User: The target is an archaeal universal stress protein.

Target sequence: MNILVPLLSGKEDNPEFIKAITTNGKKIILLQIVDKEFLTKTSTAMGEVMQNQALLTKVKKSIQAKKKKVEEITEWGTTIKKILSIAILQKVDKVFLVKQDNQFFGDILKAMKKEKIPYEIIEVKDEEKKEKGFNFLNKLNK

Starting binder sequence: NNFTLEELKAVLRILLKIFSQKEKDKKEVKEIKKEAKKVEDDKEGLFKLIKKLMKLMKEKFPND

Computed backbone of the complex, before any changes:
């Protein structure tokens, strides 16, 4: 199964999530999106871009340690639009997401459902605490 | 602004990578990379260049 993993929550390095994607994925595409609207609207957005790059490196290494094929894609644009376009262009079988409790996450799921893009949501524990400032999507919650 | 020098450098590097992949005019890419080197240790210069580059990318790639 070819899967897409957008780096949205900052928790994609969680061991339960890594297990889920490496158990289900034969080839895993990591997607970092630099959202053109968020960089101009929040005082922490640039720090979150830097932190998301560090996360990408860590997740990639964890996938490679499980002997799975991994690719990276970095995109500029609107987050929802880029998730949909990359899922279609790369002909992925499913999108894997860490569960989030905010409006923007709901909007992503709604858009994927409308476009009939298969997805799976993995709930992870917060006990291996991620930095509060890395939650890029909470700032989208209008 | 509250951005660190390292944050500004990281954002600029990523934006330049994307711009280099999308922009066909390699002379323009080279000129922006040259400007980035001139301001690499100047937080205000880096911030202004990031804003300039974001504006340029929105104008050149409006459907992204």
């Amino acid at each position: 199964m070819n899967i897409l993993v957008p780096l949205l929550s900052g928790k994609e390095d969680n061991p339960e999530f890594i297990k889920a994607i490496t158990t289900n994925g034969k080839k895993i595409i990591l997607l970092q999106i630099v959202d053109k609207e968020f960089l101009t609207k929040t005082s922490t957005a640039m720090g979150e871009v830097m932190q998301n790059q560090a996360l990408l490196t860590k997740v990639k290494k964890s996938i490679q340690a499980k002997k799975k094929k991994v690719e990276e894609i970095t995109e500029w644009g609107t987050t929802i639009k880029k998730i949909l376009s990359i899922a279609i262009l790369q002909k992925v079988d499913k999108v894997f997401l860490v569960k989030q409790d905010n409006q923007f996450f709901g909007d992503i799921l709604k858009a994927m459902k409308k476009e009939k893009i298969p997805y799976e949501i993995i709930e992870v524990k917060d006990e291996e605490k991620k930095e509060k400032g890395f939650n890029f999507l909470n700032k989208l919650n209008k | 602004n509250n951005f660190t020098l390292e944050e500004l450098k990281a954002v600029l590097r990523i934006l330049l990578k994307i711009f280099s992949q999308k922009e066909k005019d390699k002379k323009e890419v080279k000129e922006i990379k040259k400007e980035a080197k001139k301001v690499e240790d100047d937080k205000e210069g880096l911030f202004k260049l990031i804003k300039k580059l974001m504006k340029l990318m929105k104008e050149k790639f409006p459907n992204d």

All structures and effects here come from computation, not from experiment.

In the first step, binder Phe3 goes to Arg and Met57 to Arg. What happens?

Advisor: Predicted binding is much weaker. In the starting design, Phe3 lies against target Ser43 and Met46, and Met57 against target Trp76. The variant has no reliable placement, but putting charges at these largely nonpolar contacts is a plausible cause. The starting design remains the parent.

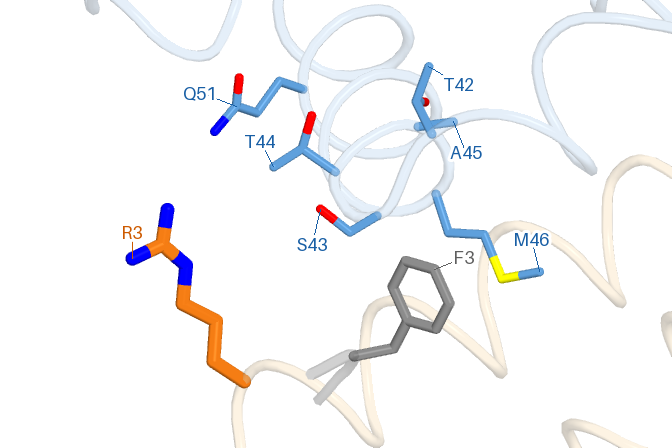
Phe3 to Arg, overlaid on the parent's pose near target Ser43 and Met46, with the old side chain gray, the new one orange and target residues blue. These views use one predicted model apiece and draw its polar contacts as dashes; a bond that most other predictions lack is treated as absent in the text.

User: What about Ile14 to Thr with Asp64 to Ala?

Advisor: The pair is predicted to impair binding. Ile14 touches target Gln53, while Asp64 forms a salt bridge with target Lys82. Thr is smaller and more polar than Ile, and Ala cannot pair with a charge, but the new pose is too uncertain to show which matters.

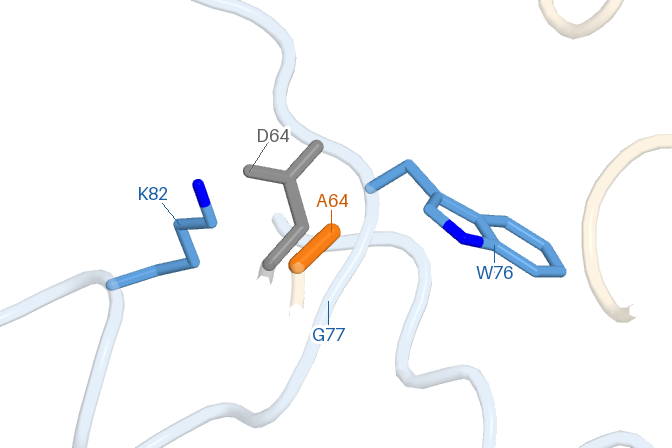
Asp64 to Ala, with target Trp76 and Lys82.

User: And Leu15 to Met with Asp64 to Leu?

Advisor: This is a predicted loss. Both original residues touch target Trp76, and Leu64 cannot make the salt bridge to target Lys82. The variant's contacts cannot be read with confidence.

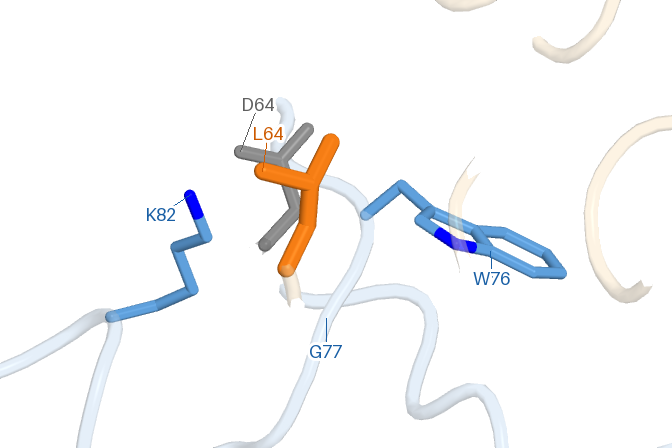
Asp64 to Leu, near target Trp76 and Lys82.

User: How do Phe3 to Tyr and Ile18 to Ala fare?

Advisor: They are predicted to be neutral, and the parent stays. Tyr3 keeps the contacts with target Ser43 and Met46 and adds a hydrogen bond to the Ser43 backbone. Ala18 only grazes target Thr74, Glu75 and Trp76, where Ile18 sits snugly. New contacts elsewhere, including binder Lys17 with target Thr74, may compensate.

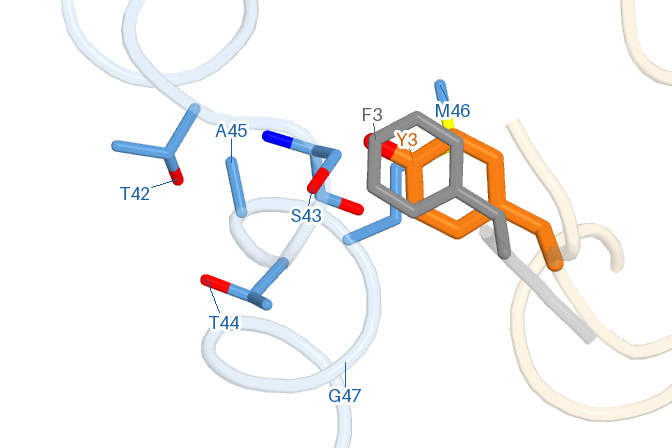
Phe3 to Tyr, beside target Ser43 and Met46.

User: What of Phe47 to His, Met57 to Tyr and Lys58 to Ser?

Advisor: Together they are predicted to destabilize the complex. In the parent's third helix, Phe47 meets target Met46, Met57 meets target Trp76, and Lys58 reaches both target Lys36 and Trp76. Disturbed packing is a possible cause, though no dependable pose emerges.

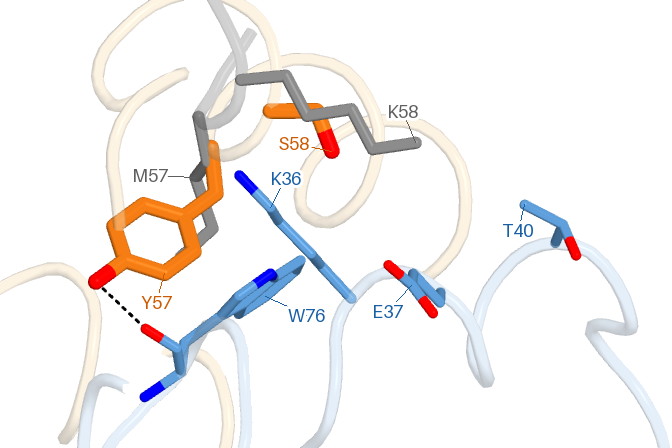
Lys58 to Ser and Met57 to Tyr, near target Lys36 and Trp76.

User: Suppose Val11 goes to Met and Asn63 to Trp.

Advisor: A large loss is predicted. Val11, in the first helix, rests on target Met46 and Val49, and the loop residue Asn63 just brushes target Lys81. Both replacements are bigger, but with the pose unresolved, neither can be singled out.

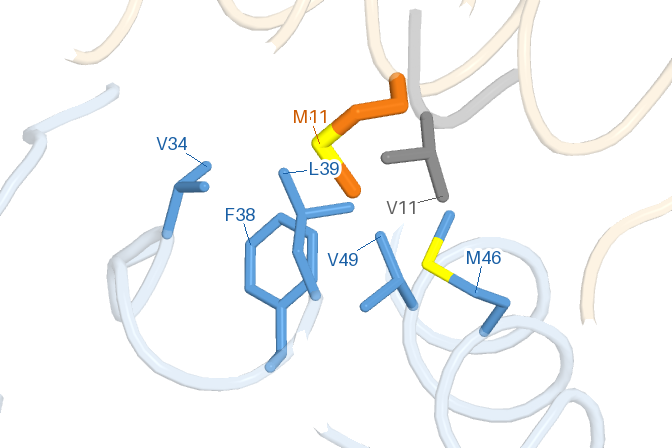
Val11 to Met, with target Met46 and Val49.

User: And Phe3 to Lys, Ala10 to Val and Asn63 to Ala?

Advisor: The set is predicted to be deleterious. Phe3 gives up its ring beside target Met46, Ala10 grows where it meets target Met50, and Asn63 has little contact to lose. The placement is again uncertain, although this echoes the earlier step with a positive charge at position 3.

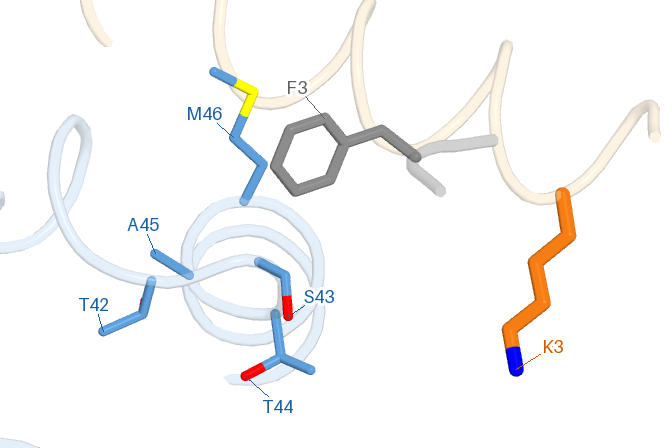
Phe3 to Lys, overlaid on the parent's pose near target Ser43 and Met46.

User: What does Gln21 to Arg do?

Advisor: It is predicted to improve binding, and this variant becomes the parent. Gln21 has no lasting contact with the target. Arg21 forms a salt bridge with target Glu75 and a hydrogen bond to the backbone of target Thr74. Its length and positive charge appear to suit this acidic spot on the strand.

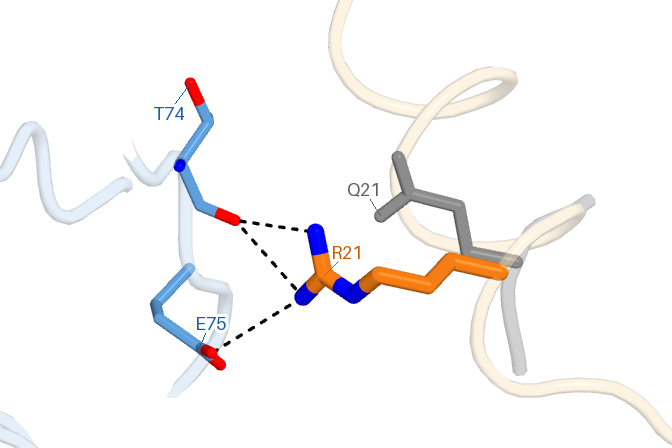
Gln21 to Arg, with target Thr74 and Glu75.

User: Next, Lys51 to Glu with Lys58 to His?

Advisor: Predicted binding is stronger, so both mutations carry forward. Glu51 leans on target Thr42, where Lys51 makes no steady contact. His58 keeps the contact with target Trp76, touches target Lys36 and hydrogen bonds to its backbone. Removing positive charge near that lysine may help, though the credit cannot be divided. Binder Lys22 also gains a salt bridge with target Glu75.

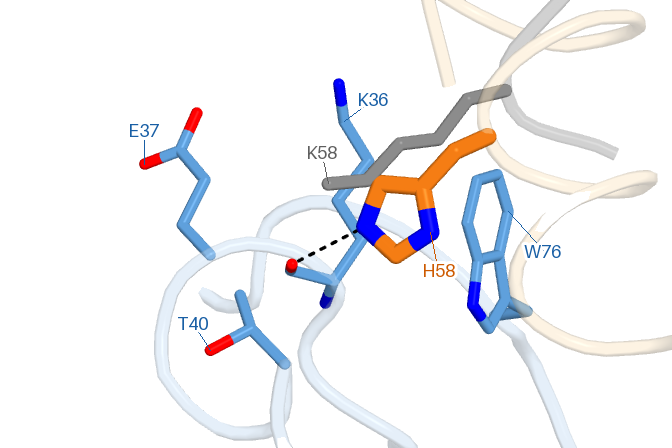
Lys58 to His, beside target Lys36 and Trp76.

User: How about Ile14 to Val with Asp64 to Ala?

Advisor: These are predicted to impair binding. Val14 still touches target Val49 and Gln53, as Ile14 does. Ala64 stays against target Trp76 but loses the salt bridge to target Lys82 and the hydrogen bonds to target Thr78.

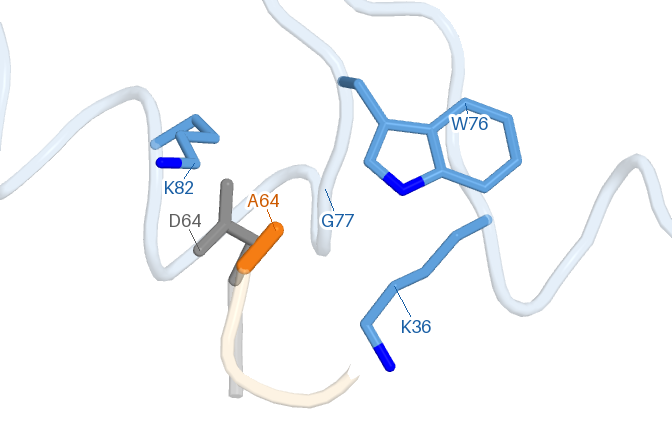
Asp64 to Ala, among target Lys36, Trp76 and Lys82.

User: And Ile14 to Val alone?

Advisor: That is also a predicted loss, so the previous result need not come from Ala64. Val14 has the same neighbors, target Val49 and Gln53, but with one carbon fewer it may fill the space less well. The salt bridge from binder Lys22 to target Glu75 also disappears.

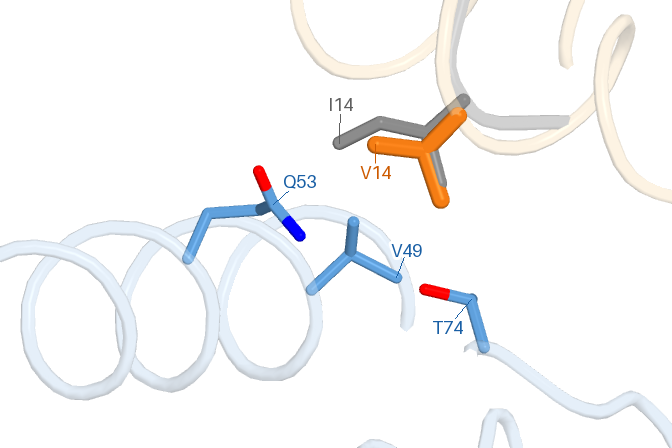
Ile14 to Val, with target Val49 and Gln53.

User: What happens with Phe3 to Tyr and Lys22 to Glu?

Advisor: The complex is predicted to be destabilized. Phe3 spans target Ser43, Met46 and Met50, whereas Tyr3 keeps only Met46. Glu22 removes the like-charge pairing with target Lys82, but it gives up the salt bridge to target Glu75 and finds no steady partner.

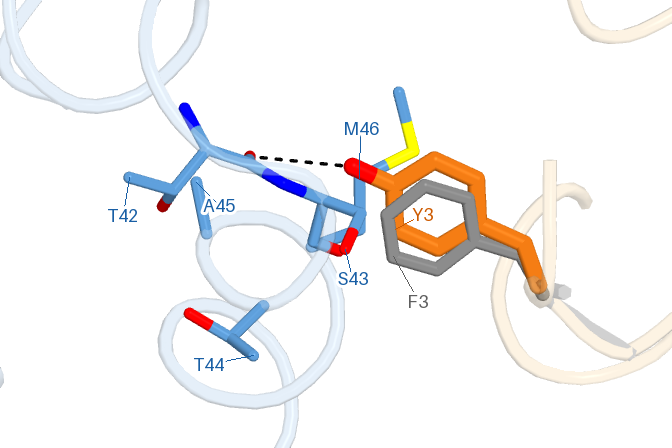
Phe3 to Tyr, with the old binder overlaid on the new pose near target Ser43 and Met46.

User: And Lys22 to Glu with Lys48 to Glu?

Advisor: This pair is predicted to be strongly deleterious. Glu22 now sits near target Glu75, turning an attraction into a likely repulsion, and binder Phe61 and Asp64 lose touch with target Trp76. Position 48 has no steady target contact either way, so the contacts do not reveal its share.

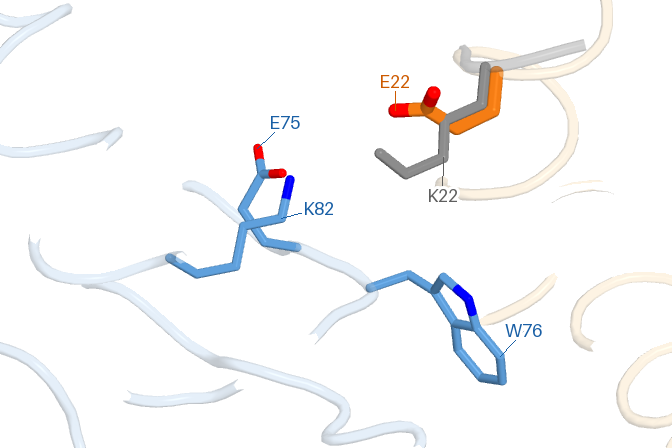
Lys22 to Glu, near target Glu75, Trp76 and Lys82.

User: What does Phe3 to Tyr do by itself?

Advisor: Predicted binding is weaker. Tyr3 stays against target Met46 and Met50, trading its packing with target Ser43 for a hydrogen bond to that residue's backbone. Elsewhere, binder Lys22 loses target Glu75 and binder Phe61 loses target Trp76. Accommodating the hydroxyl may shift the binder slightly.

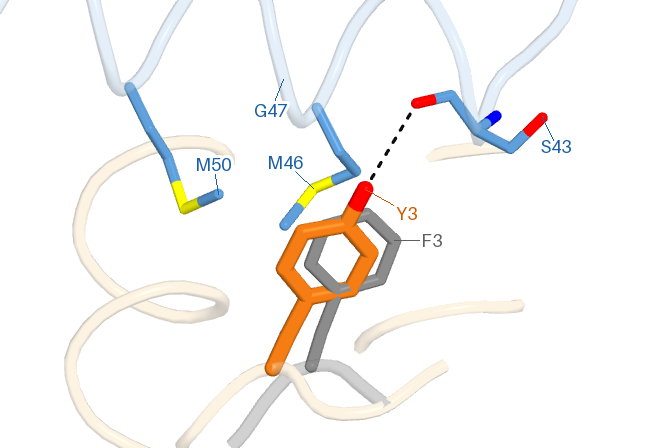
Phe3 to Tyr, with target Ser43, Met46 and Met50.

User: How about Ile18 to Ala, Lys22 to Glu and Phe47 to Tyr?

Advisor: A loss is predicted. Ala18 keeps target Trp76 but no longer reaches target Thr74. Glu22 gains a salt bridge with target Lys82, yet lies near the like charge of target Glu75. Tyr47 stays on target Thr42 and swaps packing with target Ser43 for a hydrogen bond to its backbone. The new polar contacts apparently do not cover the costs.

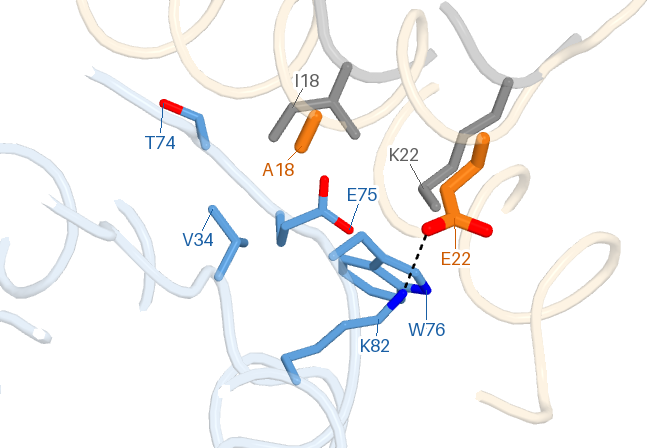
Lys22 to Glu and Ile18 to Ala, near target Thr74, Glu75, Trp76 and Lys82.

User: What about Val11 to Met, Arg21 to Asn and Asp64 to Ala?

Advisor: The combination is predicted to stabilize the complex and becomes the parent. Met11 keeps the contacts with target Met46, Val49 and Met50 and extends to target Ala45. Asn21 lets go of target Thr74 and Glu75. Ala64 loses the salt bridge to target Lys82, retaining target Trp76 and a backbone hydrogen bond with target Thr78.

Fuller nonpolar packing may outweigh the lost salt bridges. However, Met11 and Ala64 each appear in earlier predicted losses, so their value may depend on the accompanying mutations.

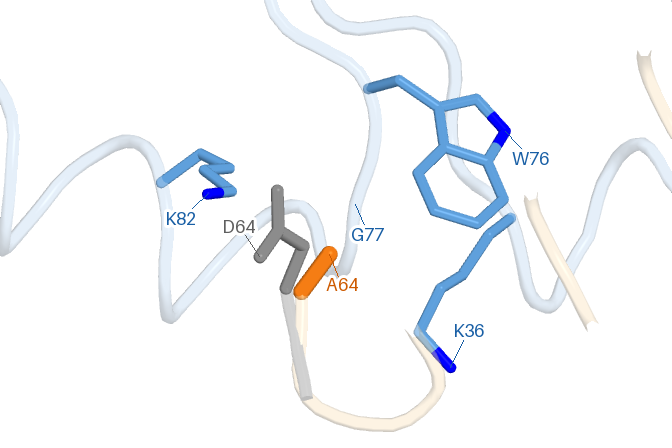
Asp64 to Ala, beside target Lys36, Trp76 and Lys82.

User: And Phe3 to Tyr with Phe47 to Tyr?

Advisor: They are predicted to impair binding. Tyr3 hydrogen bonds to the backbone of target Ser43 and Gly47, and Tyr47 to that of Ser43. Both give up the packing their phenylalanines make with those residues, suggesting that this stretch of target helix prefers plain rings.

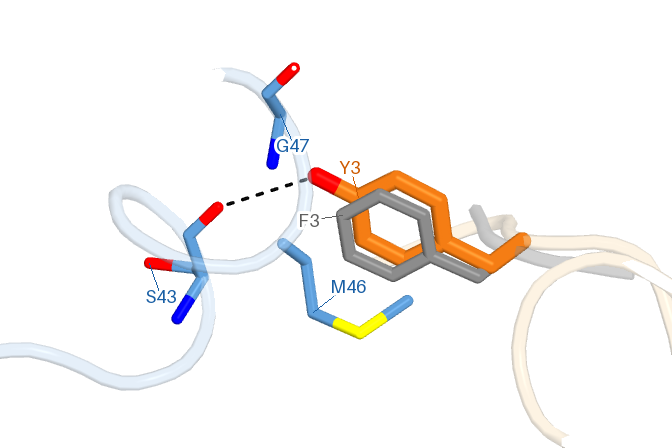
Phe3 to Tyr, with target Ser43, Met46 and Gly47.

User: What comes of Leu8 to Glu with His58 to Gln?

Advisor: This is a predicted gain, and both are kept. Glu8 touches target Met46, as Leu8 does. Gln58 preserves the contact with target Trp76 and the hydrogen bond to the target Lys36 backbone, but loses the packing against Lys36. Binder Phe47 and Ile50 now meet target Met46, which may help. The contacts at the mutated positions do not explain the gain.

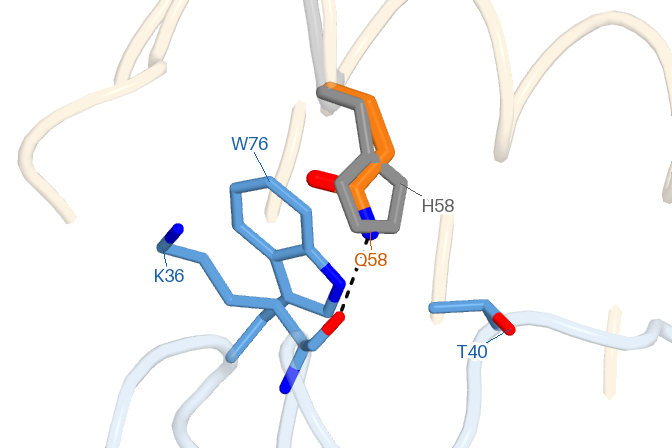
His58 to Gln, near target Lys36 and Trp76.

User: Which design is best overall, and what does this target want?

Advisor: The best is that last variant, with a confidently modelled interface and much stronger predicted binding than the start. It carries Leu8 to Glu, Val11 to Met, Gln21 to Asn, Lys51 to Glu, Lys58 to Gln and Asp64 to Ala.

Final sequence: NNFTLEEEKAMLRILLKIFSNKEKDKKEVKEIKKEAKKVEDDKEGLFKLIEKLMKLMQEKFPNA

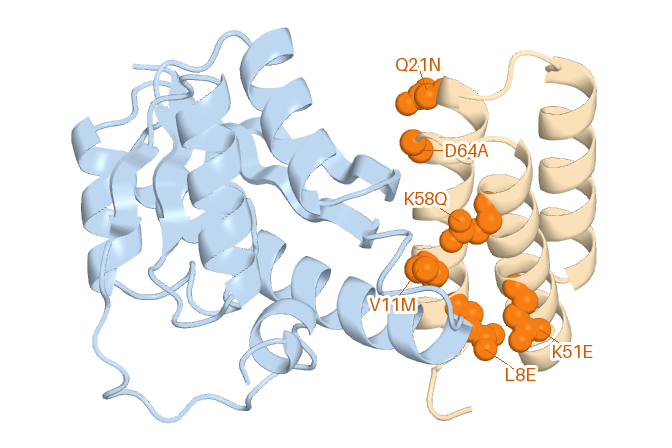
The final complex, with the target pale blue, the binder pale orange and side chains that differ from the start as orange spheres.

The predictions favor mostly nonpolar coverage of two target regions. The helix around target Met46 takes binder Phe3, Met11, Ile14, Phe47, Ile50 and Met54. Target Trp76 takes binder Ile18, Met57, Phe61 and Ala64. At position 58, the favored designs have His or Gln, which can hydrogen bond to the target Lys36 backbone. Arg21 is predicted to help by pairing with target Glu75, but the best design does without that salt bridge or the one to target Lys82.

The clearest things to avoid, each isolated on one parent, are Tyr at binder position 3 and Val at position 14. Positive charge at position 3, Glu at 22 and His or Tyr at 47 also look unfavorable, though they appear only alongside other mutations.